The target is SmpB, the SsrA-binding protein of Mycoplasma, which works with tmRNA to rescue stalled ribosomes. Its site spans helices, strands and loops, and mixes exposed aromatic and aliphatic side chains with many lysines and arginines.

Target sequence: MAKVIAKNPLARWNFDLLETYQAGLVLEGWEVKSIRQKKVDLRGAYCLFRKQELYVVNMHVDRYMNAEGNEKRDRKLLLKKQELRKLALSQKMRGLTIVPVTLTLSPRGLVKLTIALGRGKSKFDKREKIKERDQLRQNRSYF

The starting design is a 63-residue minibinder of two helices joined by a loop: DEEDKEDKKQIEEPIRGLRENIKNLKERIESGDYDEEERKDLKRFLKQFKEMLKRVEELLKSQ

Predicted complex (target, then binder):
């Protein structure tokens, strides 16, 4: 069972998540060590295509001890060719956004990023809950 | 009251994420490191995230 390392707060609040994909990442050794210690921040991260490859950008990985490296470097995502084509087409043709959701560590020590195709929400879920409660107050409850 | 505290936390974290996205996108657009198609995508993302932030902030004001 995979261990959750970090979650992206944007994903659940701002998007209706449709299809999900699990991606590998091209990481340096110090980055893996920092991620194992949960020294990573997905706040503000997003996915960007560059030259037909998909990257997670603005993902912060704290330096491990005195390692040299860029804490916010762009990190290439590892996906099947068919998955990359579908993501690119969905973004362009359906107007969907590719959203990083969860960074996990597999039992074998592999770092994986769950990404999803998302549609931006027009309203917060809290307002939908309030409207639902108002209807129940008018004696329209169900079982 | 526990639900109220959780609601505030759930709102504050996405807003911070949106602001960080917007800041990062502006920096990348201004950097000159991207080709025209990539800059077009960055500008589209910037517009999308700005619109999301505006709606979230308006929603919070209307409460």
């Amino acid at each position: 069972m995979a261990k959750v390392i970090a979650k992206n707060p944007l994903a659940r609040w701002n998007f209706d998540l449709l299809e999900t994909y699990q991606a590998g990442l091209v990481l340096e050794g110090w980055e893996v060590k920092s991620i194992r210690q949960k020294k990573v921040d997905l706040r503000g991260a997003y996915c960007l295509f560059r030259k037909q490859e998909l990257y997670v950008v603005n993902m912060h990985v704290d330096r491990y001890m005195n390692a040299e490296g860029n804490e916010k470097r762009d990190r290439k995502l590892l996906l099947k060719k068919q998955e990359l084509r579908k993501l690119a087409l969905s973004q362009k043709m359906r107007g969907l956004t590719i959203v990083p959701v969860t960074l996990t560590l597999s039992p074998r020590g592999l770092v994986k990023l769950t990404i999803a195709l998302g549609r931006g929400k027009s309203k917060f879920d809290k307002r939908e809950k309030i409207k639902e409660r108002d209807q129940l107050r008018q004696n329209r409850s169900y079982f | 009251d526990e639900e109220d505290k959780e609601d505030k936390k759930q709102i504050e974290e996405p807003i911070r994420g949106l602001r960080e996205n917007i800041k990062n996108l502006k920096e990348r657009i201004e950097s000159g490191d991207y080709d025209e198609e990539e800059r077009k995508d960055l500008k589209r993302f910037l517009k999308q995230f700005k619109e999301m932030l505006k709606r979230v902030e308006e929603l919070l004001k209307s409460q």

All structures here are computer models, and every effect on binding is predicted from them rather than measured. Each step makes one or more swaps in the reference, the best design so far, and is compared with it. Swaps always refer to binder residues. At the start, the binder's first helix runs past target W13, R43 and Y46, its loop rests on target L48 and R50, and its second helix reaches target F15 and F124.

Step 1 is P14L/E20M/L25Y/Y34V. With this variant in place, the binder is predicted to hold the target far more loosely. In the reference, P14 lies against target P9 and W13, E20 pairs with target R43, L25 rests on target Y46, and Y34 covers target L48 and R50. The variant cannot be placed reliably on the target, so there are no new contacts to compare and no single swap to blame.

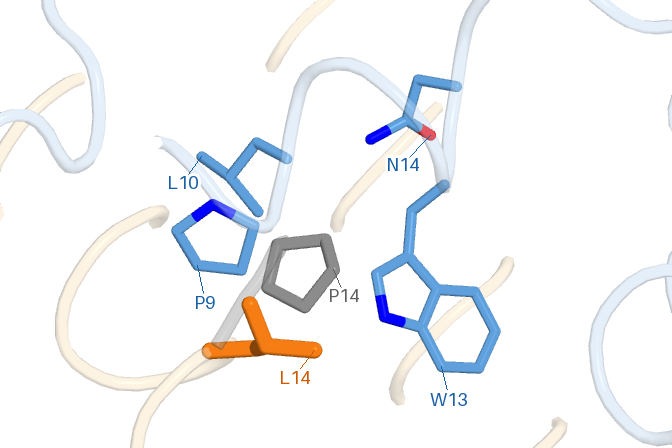
P14L beside target P9, L10, W13 and N14, with the old side chain gray, the new one orange and target residues blue. The close-ups each come from a single predicted structure, whose polar contacts are dashed; the text counts only contacts that most of the models share.

Step 2 is R44M, and its predicted outcome for target engagement is essentially no change. Arginine and methionine alike only graze target Q91 from the second helix, so the lost charge seems to matter little in this pose. The starting design remains the reference.

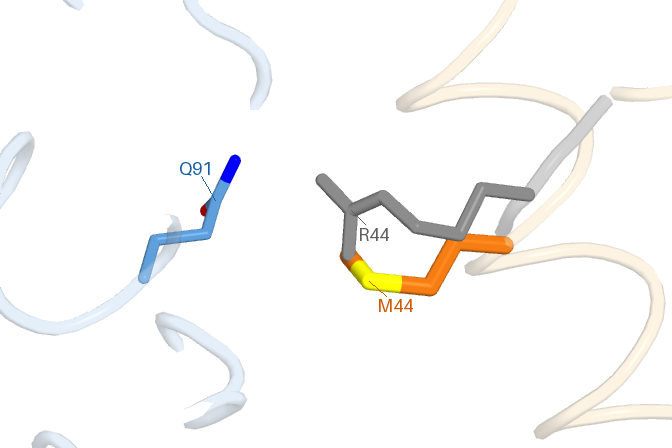
R44M next to target Q91.

Step 3 is P14V. The prediction, in brief, is much better. Valine keeps proline's contacts with target P9 and W13 and adds target L10. Its small branched side chain plausibly fills this hydrophobic patch more fully, and it restores a backbone NH that proline denies the first helix. Nearby, binder D7 now touches target W13 and binder Q10 hydrogen-bonds to it, while binder E20 gains a salt bridge with target K72. P14V becomes the reference.

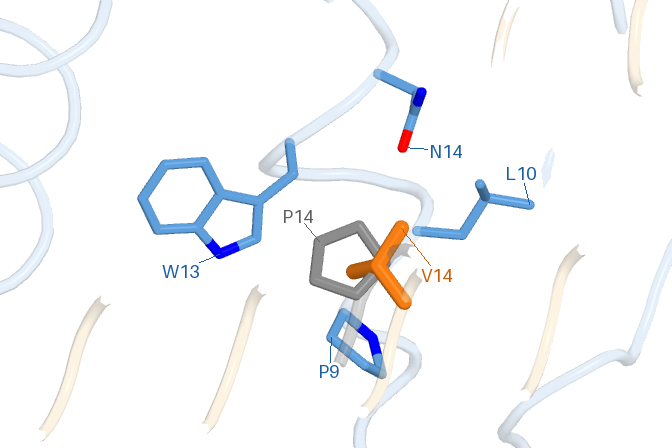
P14V among target P9, L10, W13 and N14.

Step 4 is V14Y/N24M. Once these swaps are made, modelled binding is far weaker, and no dependable pose emerges. Tyrosine may be too large for the space valine occupies against target P9, L10 and W13. Methionine also cannot reproduce the hydrogen bond from binder N24 to target Y46, so either swap could be responsible.

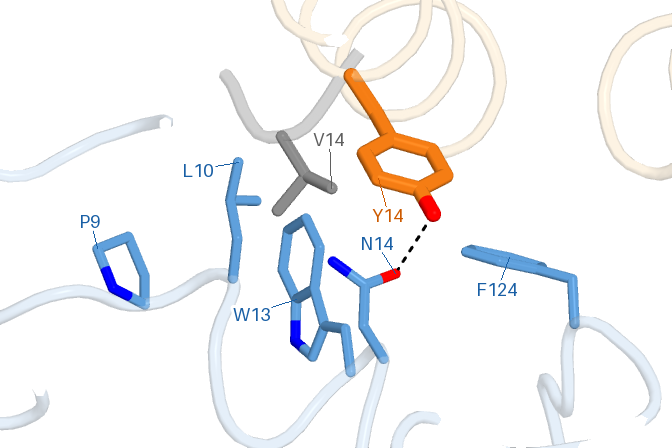
V14Y with target P9, L10, W13, N14 and F124.

Step 5 is F49D, and the computed outcome is a large loss of engagement. Binder F49, on the second helix, sits against target Y46, whereas the aspartate variant has no trustworthy placement. A short, charged side chain is costly to take out of water and cannot cover an aromatic ring, which probably explains the loss. It may also disturb packing between the binder's own helices.

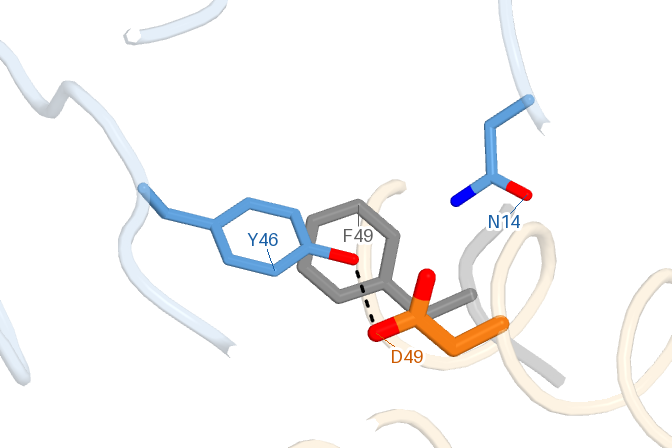
F49D near target N14 and Y46.

Step 6 is Q10M/N21K/Y34F/S62N. Summed up, the prediction is much worse. In the reference, Q10 hydrogen-bonds to target W13, N21 fits against target G44 and Y46, Y34 leans on target R50, and S62 has no lasting partner. A long, positive lysine could be awkward at position 21, close to target R43, but the variant settles into no convincing pose and the cause stays open.

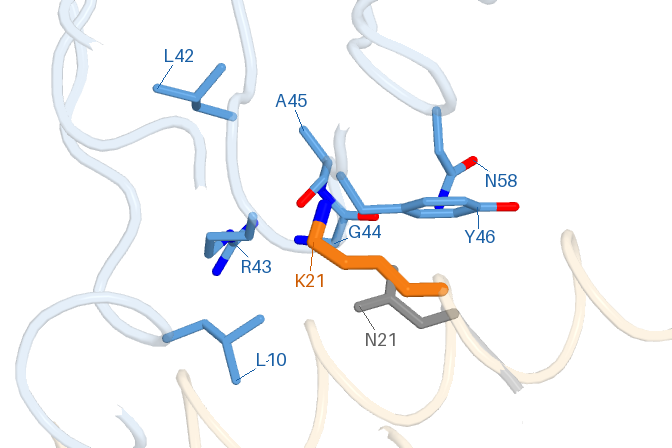
N21K, with the variant laid onto the earlier pose, near target R43, G44, Y46 and N58.

Step 7 is L42M/L59K. With both in place, the binder is expected to bind about as before. Methionine takes over leucine's contact with target L48, one hydrophobic side chain standing in for another. Near the end of the second helix, position 59 moves from target W13 to target F124, where lysine's carbon chain can presumably lie on the ring with its charge in water. The reference still carries only P14V.

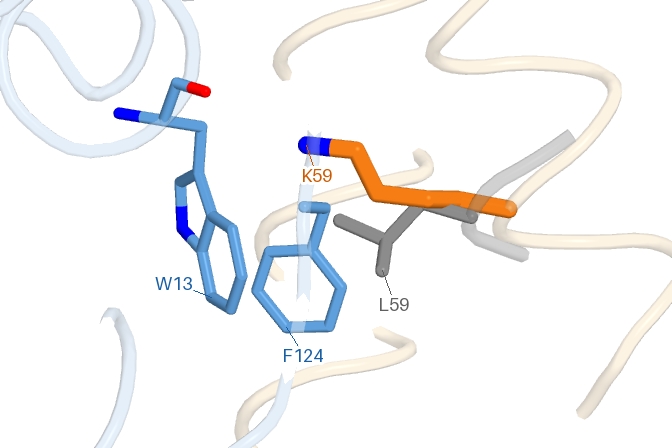
L59K with target W13 and F124.

Step 8 is Y34S/V56L, and the predicted outcome is a loss. Serine gives up the contact that Y34 makes from the loop to target R50, and binder D33 and E38 lose hydrogen bonds to target R50 and K51, although E38 gains a salt bridge with R50. Position 56 only brushes the target as either valine or leucine. The missing ring is the likelier cause, though the swaps are not separated.

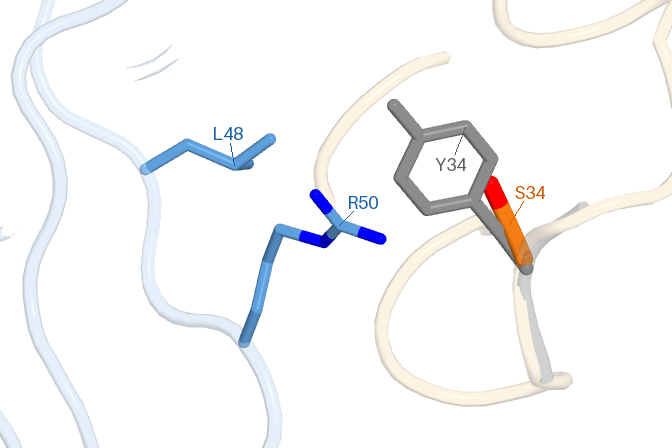
Y34S beside target L48 and R50.

Step 9 is E3D/E13S/Y34H/F45I. The computed verdict is much worse. Binder F45 spans target Y46, L48 and Q91, while the shorter, branched isoleucine hardly reaches target C47 and L48. H34 does not hold on to target R50, and S13 retains only a faint contact with target R43. D3 gains salt bridges with target R133 and R137, but these apparently cannot offset the packing lost elsewhere.

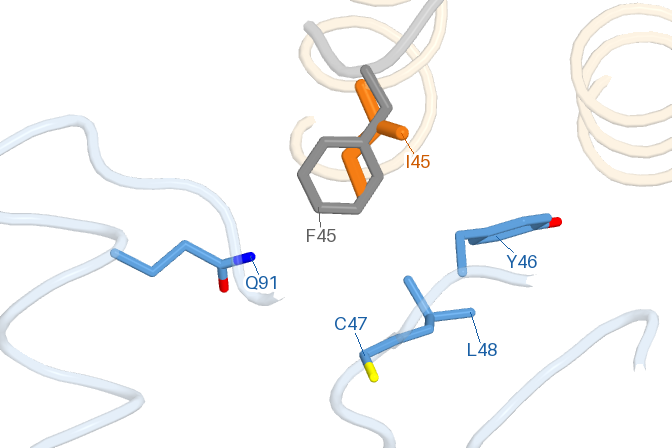
F45I with target Y46, C47, L48 and Q91.

Step 10 is E6R/N24D/D41N/F45M. Once this variant is adopted, the binder is predicted to bind more tightly. D24 keeps the hydrogen bond to target Y46 and now also packs against that residue, and its negative charge may suit so basic a target. The flexible M45 stays on target Y46 but gives up L48 and Q91, while binder R28 picks up target L48. Neither R6 nor N41 has a steady partner. The contacts do not single out a cause, and all four swaps enter the reference.

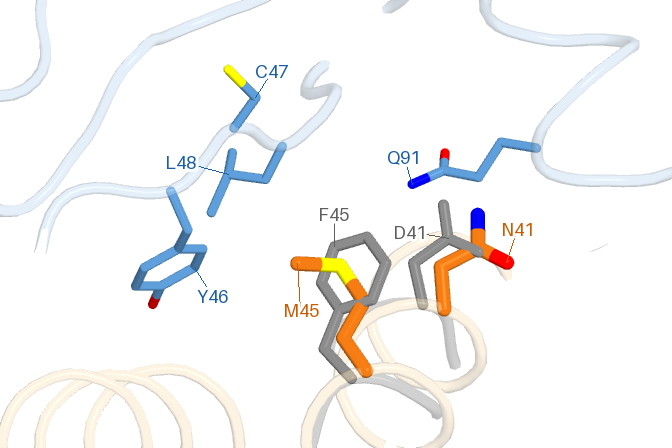
F45M and D41N with target Y46, C47, L48 and Q91.

Step 11 is R28Q, and its modelled outcome is a large loss. From the first helix, arginine lays its long side chain over target L48 and V57 and ends in a salt bridge with target D74. Glutamine, shorter and neutral, only skims these residues. New salt bridges from binder E3 and D4 to target R140 and R137 do not compensate. Position 28 appears to need reach, positive charge or both.

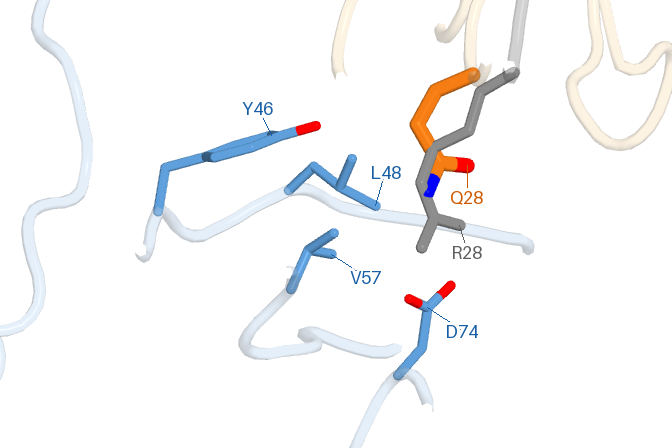
R28Q with target Y46, L48, V57 and D74.

Step 12 is L42D/M52Y/R55Y/L59M, all on the second helix. In short, the prediction is far worse, with no reliable pose. Aspartate puts a charge where binder L42 meets target L48. Rigid tyrosines replace M52, which lies on target N14 and F15, and R55, which hydrogen-bonds to the backbone of target K121. L59M, against target W13, is chemically the mildest swap. Buried charge and crowding are both plausible, but neither is isolated.

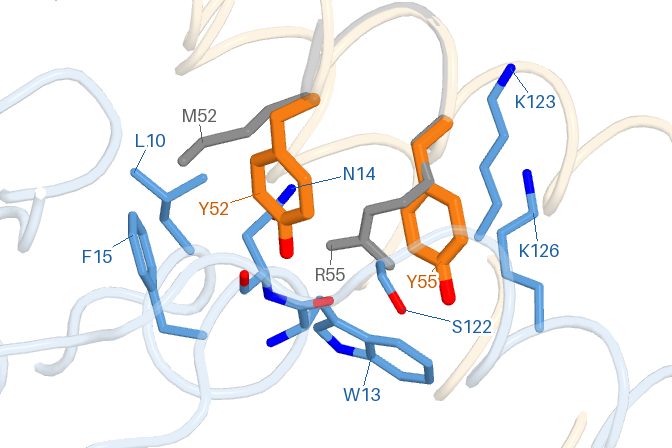
M52Y and R55Y, with the variant laid onto the earlier pose, near target N14, F15, S122 and K123.

Step 13 is Q10E/E13G/L18M/F49L. With these swaps, expected binding is looser. E10 keeps its contacts with target P9 and W13 and turns a hydrogen bond to target R12 into a salt bridge, and M18 adds target N14 to its contact with L10. Against that, glycine removes the salt bridge from binder E13 to target R43 and may loosen the helix, while L49 falls short of target Y46. These losses seem to outweigh the gains.

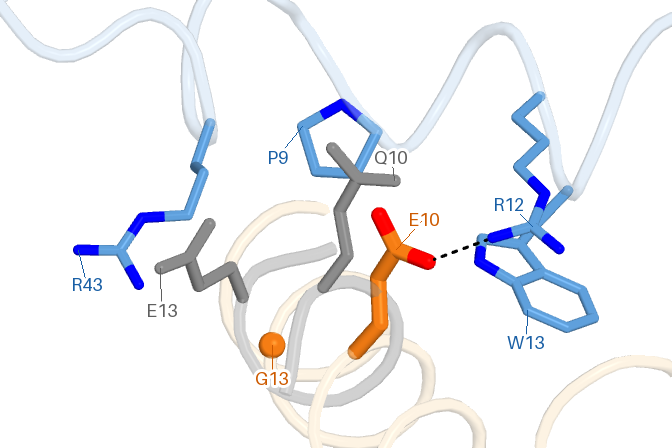
Q10E and E13G with target P9, R12, W13 and R43.

Step 14 tries R44M again, now on the reference from step 10. The predicted outcome is no real change. Both side chains again make only glancing contact with target Q91, so the nearby swaps at positions 41 and 45 have not made this position sensitive. Arginine stays.

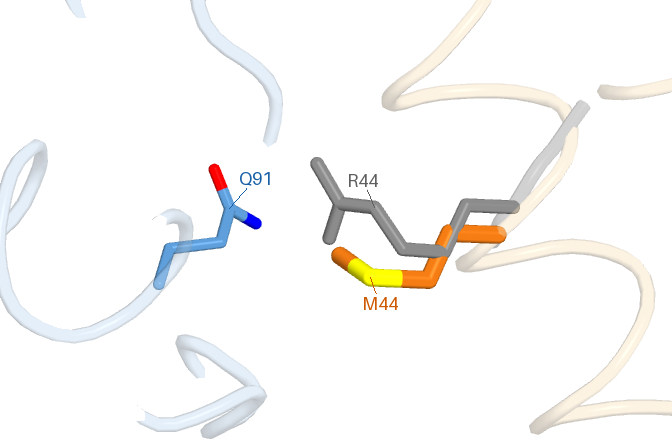
R44M beside target Q91.

Step 15 is Q10F/G17K. In a word, the prediction is better. The pose shifts, and F10 trades glutamine's hydrogen bonds to target R12 and W13 for a seat among target W13, L136, N139, R140 and F143. A large nonpolar ring suits these aromatic and aliphatic surfaces. K17 lies along target L10 and R43, filling space that glycine leaves empty, and probably steadies the helix too. Binder E3 and D4 form salt bridges with target R140 and R137, while binder D7 and I11 leave target W13. The gain belongs to the pair, and both swaps join the reference.

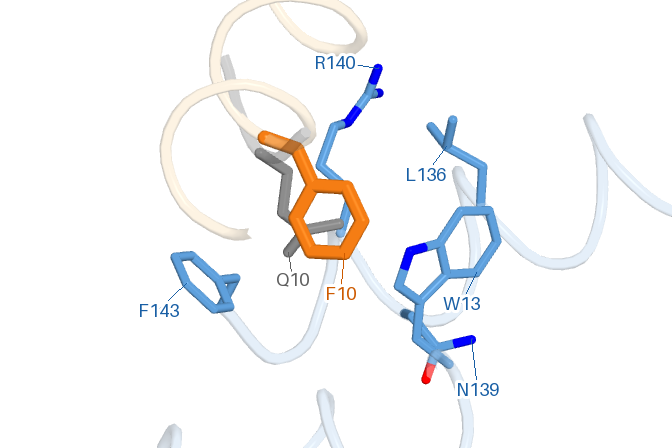
Q10F, with the old binder laid onto the new pose, among target W13, L136, N139, R140 and F143.

Step 16 is Y34F. With this swap, the binder is computed to bind much as before. Phenylalanine keeps the contacts with target L48 and R50 and adds target F49, so the hydroxyl looks dispensable as long as the ring remains. This also suggests that Y34F is not what undoes step 6, although the reference differs there. Tyrosine is retained.

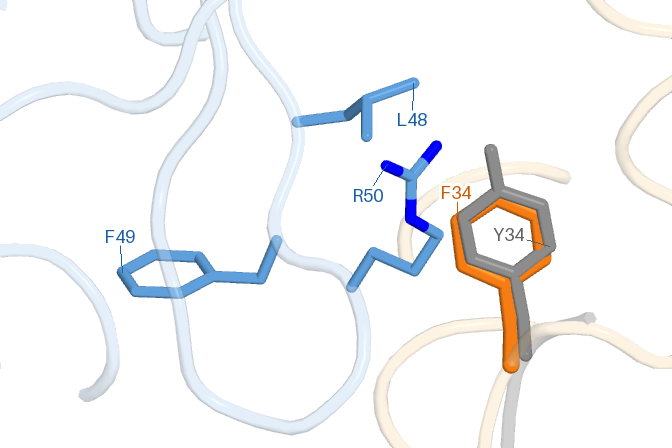
Y34F against target L48, F49 and R50.

Step 17 is Q48N, and the predicted outcome is about even. Binder Q48 hydrogen-bonds from the second helix to target T97 and the backbone of target G95. Asparagine, one carbon shorter, scarcely reaches either. These bonds may be worth little more than the bonds to water they replace, and the reference is unchanged.

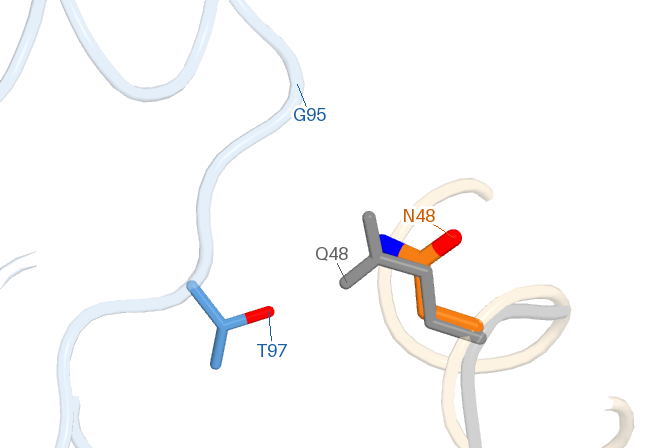
Q48N with target G95 and T97.

The best design overall is the reference from step 15, which carries E6R/Q10F/P14V/G17K/N24D/D41N/F45M. It is predicted to bind far better than the start, and its interface is modelled with confidence.

Final sequence: DEEDKRDKKFIEEVIRKLRENIKDLKERIESGDYDEEERKNLKRMLKQFKEMLKRVEELLKSQ

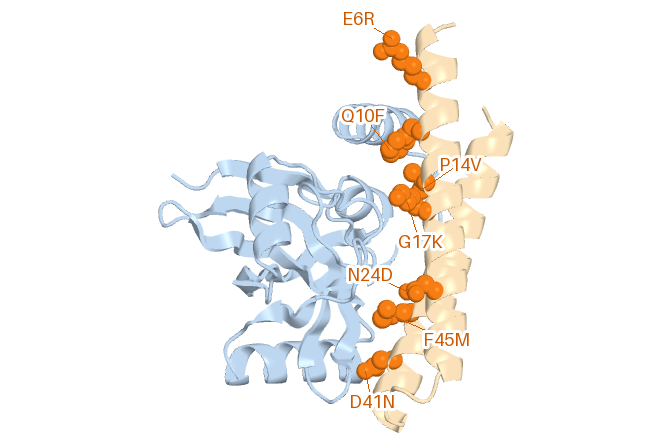
The final complex, with the target pale blue, the binder pale orange and the side chains that differ from the start as orange spheres.

For this target, the predictions favor well-fitted hydrophobic packing backed by a few matched charges. The clearest evidence comes from single swaps at three binder positions. Position 14 favors valine over proline against target L10 and W13, and the variants with leucine or tyrosine there, each with other swaps, find no reliable pose. Position 28 favors arginine, which crosses target L48 and V57 to reach D74. Position 49 favors phenylalanine on target F15 and Y46.

On evidence from combined swaps, the predictions also favor an aromatic residue at binder position 10 for the patch around target W13, L136 and F143, together with lysine at 17. They favor a small hydrogen-bonding side chain at 24 and methionine at 45, both facing target Y46, and tyrosine or phenylalanine at 34 over target L48 and R50. Leucine or methionine serves at 42. Acidic residues at the binder's N-terminus complement target R137 and R140, while positions 44, 48 and 59 tolerate the alternatives tried.

The changes to avoid, by these predictions, are putting aspartate on the binder's hydrophobic face, shortening and neutralizing R28, and replacing the six-membered ring at 34. New salt bridges at the edge of the site do not rescue designs that give up this central packing.